Changing a nanobody against an Actinomycetes NIPSNAP family protein

Target, a NIPSNAP family protein from Actinomycetes: MITCVVDYTIDAAKVAEFERFAQRWIELVNEHGGTHHGYFLPSEGASDKALALFSFPSLAAYEEYRQLFGVHPDFVAADKIRDDSGCVLRYERSFMRPLLPD

Starting nanobody, numbered sequentially along its chain: QVQLVESGGGLAQAGGSLRLSCAASGRTSSINGMAWFRQPPGKEREFVAAGITSNGKTYYADSVKGRFTISRDNAKNTVYLQMNSLKPEDTAVYYCAALILSPSGTFDYTIYWGQGTQVTVSS

Every structure and outcome here is a computed prediction about the interface, and none was measured in a laboratory.

Binder Ile52, in CDR2, rests against target Gln67 and Val71. Does I52L make a better binder than the starting sequence? No, the two are predicted to be on par. Leucine meets the same pair, probably because it offers a similar amount of hydrocarbon surface. The starting design remains the parent sequence, meaning the best so far, on which each trial builds.

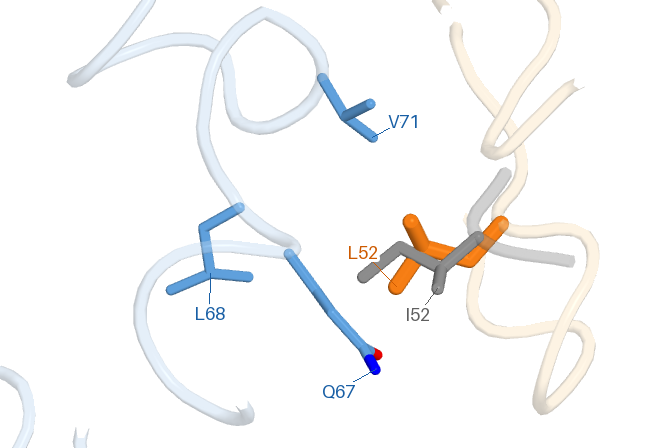
I52L, with the old side chain gray, the new one orange, and target Gln67, Leu68 and Val71 blue. The close-ups each come from a single predicted structure, whose polar contacts are dashed; the text follows the consensus of the predictions, so the two can differ.

Binder Gly105, in CDR3, has no consistent contact with the target. Does G105P improve complementarity at the interface? Yes, predicted binding improves. Proline settles against target Tyr62, Glu63, Arg66 and Phe95. Nearby, binder Pro103 gains a backbone hydrogen bond to target Arg66 and binder Thr106 reaches target Arg93 and Phe95, although binder Asp108 loses its bond to target Tyr91. The ring plausibly adds surface while restraining a flexible loop. G105P joins the parent sequence.

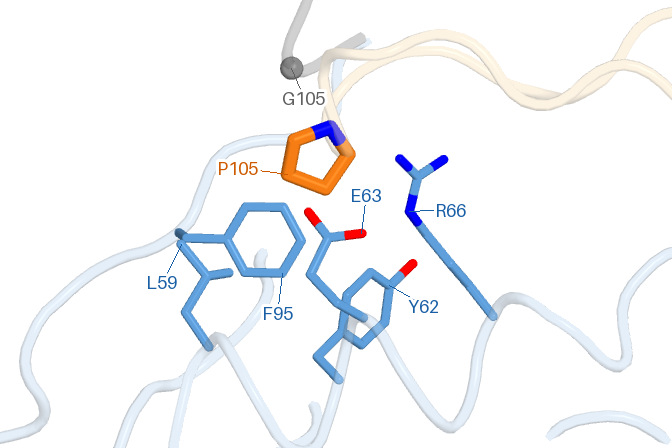
G105P beside target Leu59, Tyr62, Glu63, Arg66 and Phe95.

Binder Ile111, late in CDR3, lacks a steady target partner. True or false: the I111K variant and the parent sequence bind about equally? True, as modelled. Lysine only grazes target Gly70, suggesting that this position is peripheral. The contacts of binder Ser54 with target Gln67 and binder Pro105 with target Glu63 lapse at no evident cost. Isoleucine stays.

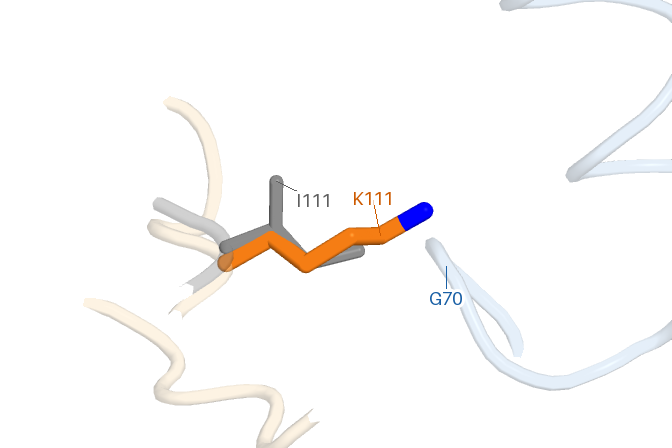
I111K near target Gly70.

In the binder, Gly51 brushes target Val71, Ser54 hydrogen-bonds to target Gln67, Leu101 lies against target Arg66 and Gln67, and Thr106 meets target Arg93 and Phe95. Does G51Q+S54Y+L101F+T106V lose or gain affinity? It loses a great deal of predicted affinity. Both new aromatic rings lean on target Gln67, the glutamine finds no partner, and the valine only skims target Tyr91 and Glu92. Binder Pro103 and Pro105 let go of target Arg66. A disturbed CDR3 may be responsible, but no single change can be blamed, and none is kept.

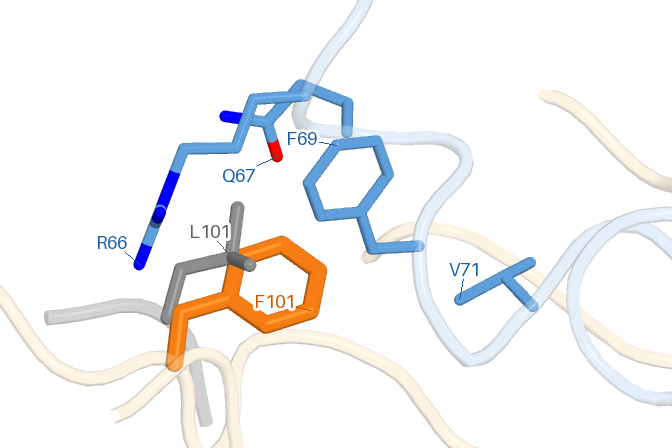
L101F with target Arg66, Gln67, Phe69 and Val71.

Binder Pro105 sits against target Tyr62, Glu63, Arg66 and Phe95. What is the verdict on P105I? Unfavorable, with weaker predicted binding. Isoleucine touches the same residues, while a backbone hydrogen bond to target Arg66 passes from binder Pro103 to binder Phe107. Since the packing partners are unchanged, proline's advantage probably lies in how it shapes the backbone. Proline stays.

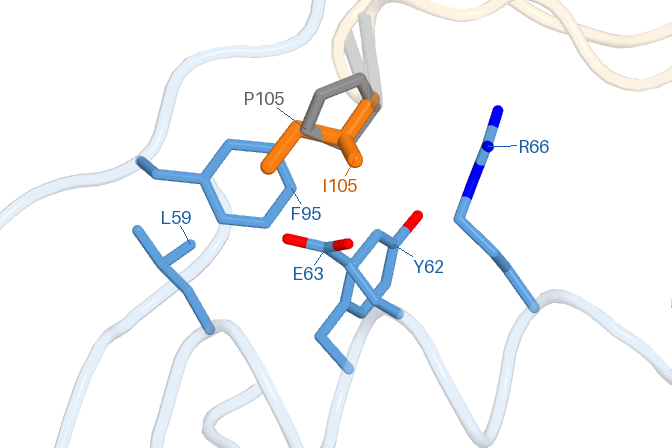
P105I beside target Leu59, Tyr62, Glu63, Arg66 and Phe95.

Binder Ile52 still contacts target Gln67 and Val71. Is the I52M version a better binder than the parent sequence? No, the predictions put them level. Methionine reaches the same partners, so this spot seems to accept nonpolar chains of similar size, branched or not. The change is set aside.

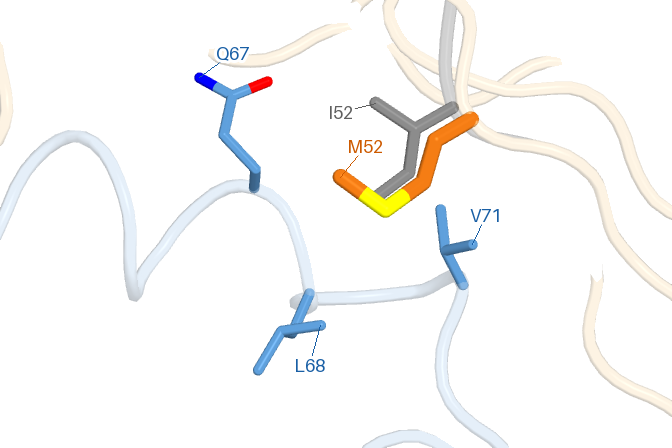
I52M with target Gln67, Leu68 and Val71.

Binder Leu101, in CDR3, lies along target Arg66 and Gln67. Does L101Q improve the fit? No, computed binding is essentially unchanged. Glutamine rests on target Arg66 and hydrogen-bonds to its side chain and backbone, while binder Pro103 loses its bond to that arginine. The new bonds may merely repay this loss and the cost of taking an amide out of water. Leucine stays.

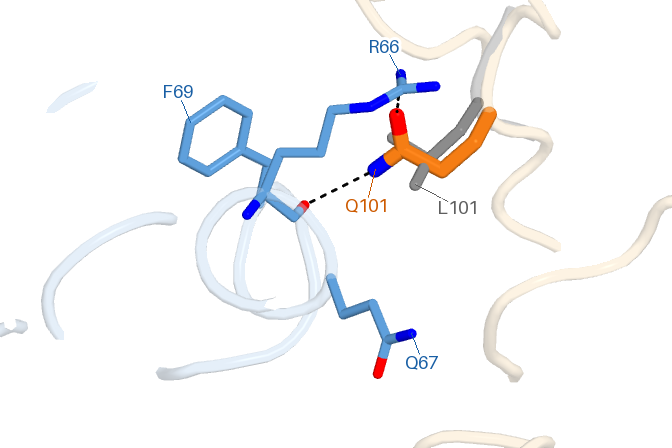
L101Q with target Arg66, Gln67 and Phe69.

Binder Tyr109, in CDR3, presses against target Phe69, Gly70 and Asp79 and hydrogen-bonds to the aspartate. Is it true that the Y109A variant binds about as well as the parent sequence? No, it is predicted to bind far worse. The variant cannot be placed reliably on the target, so its contacts are unknown. Losing both the ring and its hydroxyl likely removes an anchor, and tyrosine is retained.

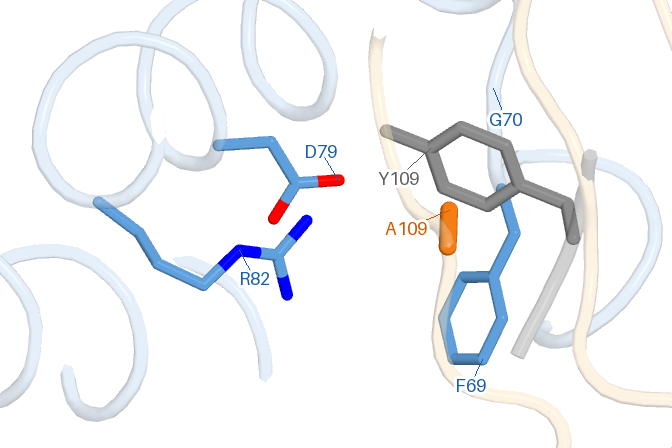
Y109A with target Phe69, Gly70, Asp79 and Arg82.

Binder Phe107, in CDR3, makes only glancing contact with target Arg66, Tyr91 and Arg93. Does F107E lose or gain affinity? It gains predicted affinity. The backbones of binder Glu107, Ser104 and Pro105 now hydrogen-bond to target Arg93. The proline leaves target Tyr62 and Glu63, and binder Pro103 releases target Arg66. The glutamate forms no salt bridge, so the benefit probably comes from the loop resettling against the target strand that carries Arg93. F107E enters the parent sequence.

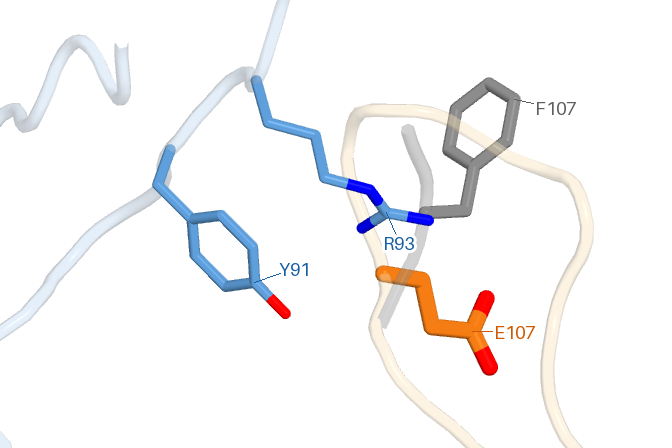
F107E near target Tyr91 and Arg93.

Binder Asn55 grazes target Gln67, binder Ser104 and Pro105 bond through their backbones to target Arg93, and binder Tyr109 holds target Phe69, Gly70 and Asp79. What is the verdict on N55T+S104R+P105L+Y109I? Unfavorable, with much weaker modelled binding. Those backbone bonds vanish as the leucine moves onto a target patch including Leu59, Tyr62 and Phe95. The isoleucine keeps only target Phe69, and the threonine and arginine scarcely engage. Both the displaced loop and the missing tyrosine could contribute. All four changes are dropped.

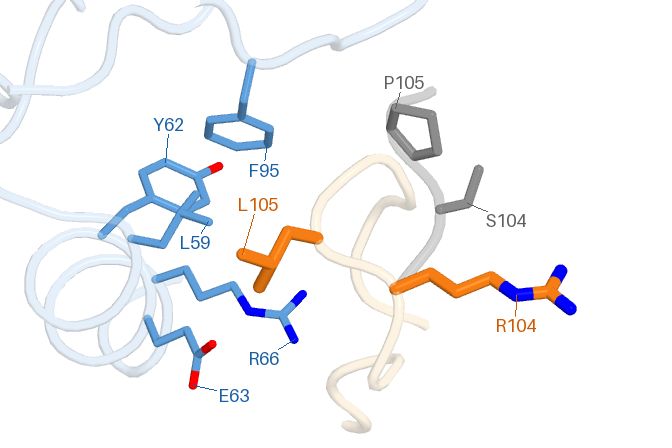
P105L+S104R near target Tyr62, Arg66 and Phe95, with the old binder laid onto the new pose.

Binder Ala50, in CDR2, touches target Val71. Does A50I give a better binder than the parent sequence? No, it is predicted to be a far poorer one. Isoleucine still meets the valine, but binder Ile52 and Ser54 both lose target Gln67. The space probably fits only a small side chain, with extra bulk pushing CDR2 away. Alanine stays.

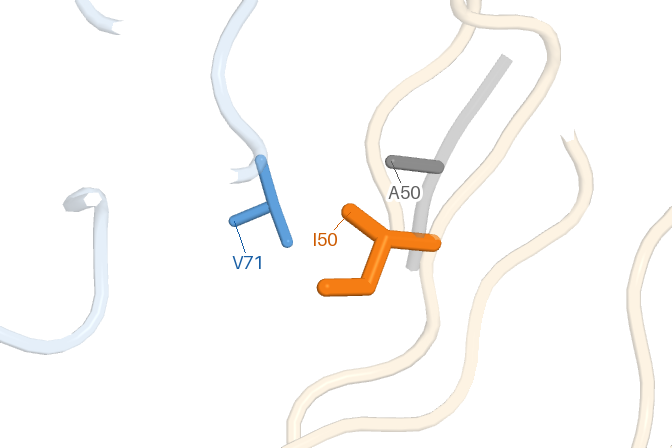
A50I beside target Val71.

Binder Ser54 bonds to target Gln67, the backbones of binder Pro105 and Glu107 bond to target Arg93, and binder Tyr109 engages target Phe69, Gly70 and Asp79. Does S54T+P105Y+E107Q+Y109R improve complementarity? No, predicted binding worsens sharply. The hydrogen bonds at all these positions disappear. The new tyrosine occupies the target patch around Tyr62 and Phe95, and the new arginine retains only target Phe69. The damage may be shared among the changes, none of which is kept.

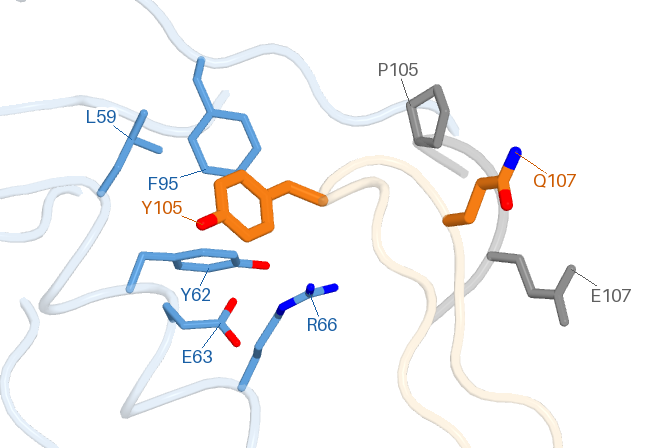
P105Y+E107Q near target Tyr62, Arg66 and Phe95, with the old binder superimposed on the new pose.

In the current parent sequence, binder Ile52 continues to touch target Gln67 and Val71. True or false: I52L leaves binding about equal in this background? True, according to the prediction. Leucine keeps both partners, as expected of a close chemical relative. Binder Asn32 gains a hydrogen bond to the backbone of target Gln67, without a discernible benefit. Isoleucine stays.

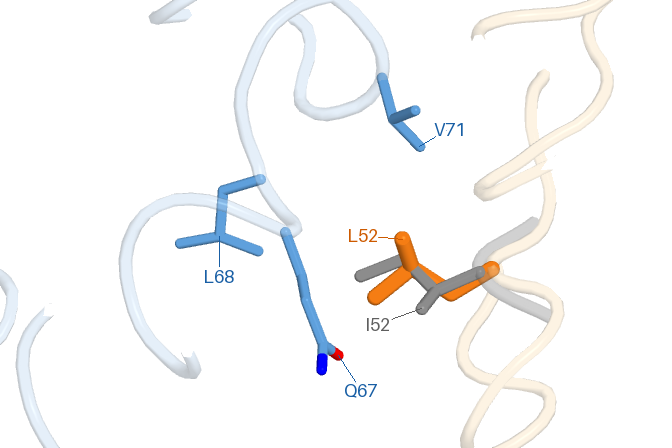
I52L alongside target Gln67, Leu68 and Val71.

Binder Tyr59, in CDR2, covers target Leu68, Val71, His72 and Pro73. In the binder's CDR3, Leu99 meets target Gly70 and Val71, Ile100 has no stable partner, and Thr106 touches target Glu92. Does Y59F+L99I+I100V+T106Y lose or gain affinity? It gains computed affinity. Each new residue keeps its predecessor's partners, or lack of them. Binder Asn32 bonds to the backbone of target Gln67, while binder Leu101 and Pro105 stop packing against target Gln67 and Arg93, respectively. A subtly better fit is possible, but the contacts do not clearly explain the gain. All four changes join the parent sequence.

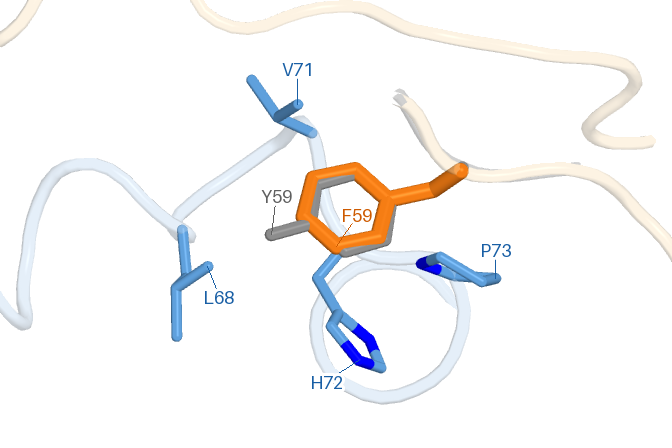
Y59F against target Leu68, Val71, His72 and Pro73.

Binder Phe59 spans target Leu68, Val71, His72 and Pro73, and binder Tyr106 rests on target Glu92. The backbones of binder Ser102 and Glu107 bond to target Arg66 and Arg93, respectively. What is the verdict on F59T+S102R+Y106H+E107T? Unfavorable, as binding is expected to weaken. Binder Arg102 keeps its bond, and binder Thr59 and His106 add bonds to the target backbone at Val71 and Tyr91. However, binder Thr59 no longer covers target Leu68 or Val71, and binder Thr107 loses the bond to target Arg93. These losses may outweigh the new polar contacts. The parent sequence stands.

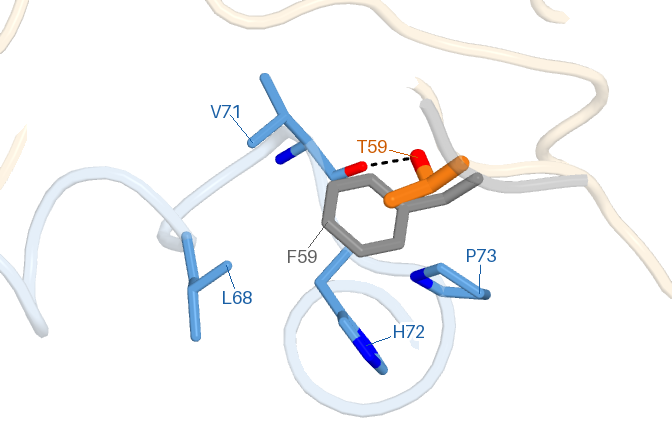
F59T against target Leu68, Val71, His72 and Pro73.

Binder Glu107 hydrogen-bonds through its backbone to target Arg93. Is the E107Q version a better binder? No, it is modelled as on par with the parent sequence. Glutamine preserves the bond, which suggests that the negative charge is dispensable here. Glutamate stays.

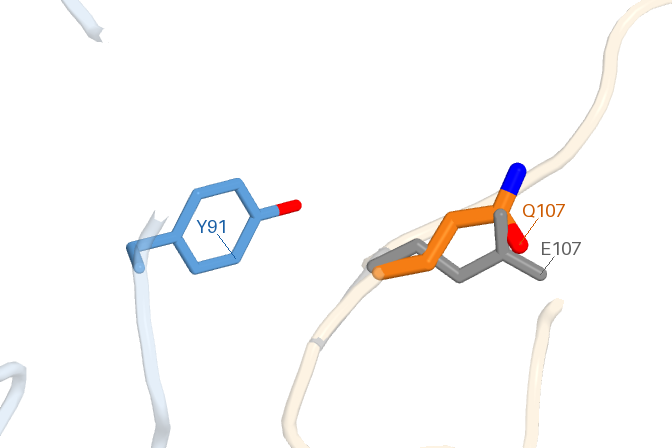
E107Q near target Tyr91.

Binder Asn55 brushes target Gln67, binder Ile99 sits on target Gly70 and Val71, and binder Ser104 and Pro105 make backbone bonds to target Arg93. Does N55S+I99N+S104D+P105I improve the interface? No, predicted binding becomes much worse. The new isoleucine shifts to target Leu59, Glu63, Arg66 and Phe95, and binder positions 104, 105 and 107 lose their bonds to target Arg93. Binder Asn99 bonds to the backbone of target Phe69 and binder Asp108 forms a salt bridge with target Arg82, but these apparently cannot offset the rearranged loop. No change is isolated as the cause, and none is kept.

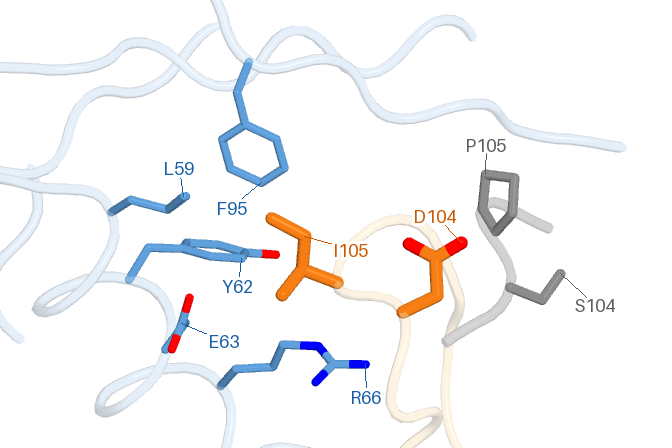
P105I+S104D near target Leu59, Glu63, Arg66 and Phe95, with the old binder overlaid on the new pose.

The best design overall carries Y59F+L99I+I100V+G105P+T106Y+F107E. Its interface is modelled with confidence, and it is predicted to bind far better than the start.

Its sequence: QVQLVESGGGLAQAGGSLRLSCAASGRTSSINGMAWFRQPPGKEREFVAAGITSNGKTFYADSVKGRFTISRDNAKNTVYLQMNSLKPEDTAVYYCAAIVLSPSPYEDYTIYWGQGTQVTVSS

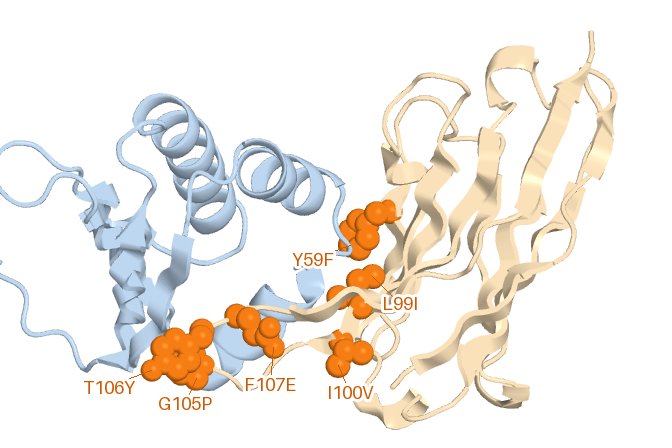
The whole final complex, with the target pale blue, the binder pale orange and the side chains that differ from the start as orange spheres.

The predictions favor a binder that grips the target loop from Phe69 to His72. Binder Tyr109 is the clearest anchor, setting its ring on target Phe69 and Gly70 and bonding to target Asp79. Around target Val71, the favored binder residues are a small Ala50, a medium nonpolar side chain at 52, an aromatic ring at 59 and an aliphatic chain at 99, though the last two are inferred from combined changes. The binder's framework adds contacts that no trial changes directly: Phe37 with target Val76, Phe47 with target Pro73, and a salt bridge from Glu44 to target Lys80.

They also favor a CDR3 whose backbone can hydrogen-bond to target Arg66 and Arg93, with proline at binder position 105 and glutamate or glutamine at 107. They disfavor added bulk at binder position 50, removal of binder Tyr109, and large hydrophobic replacements for binder Pro105, even when those touch more of the target.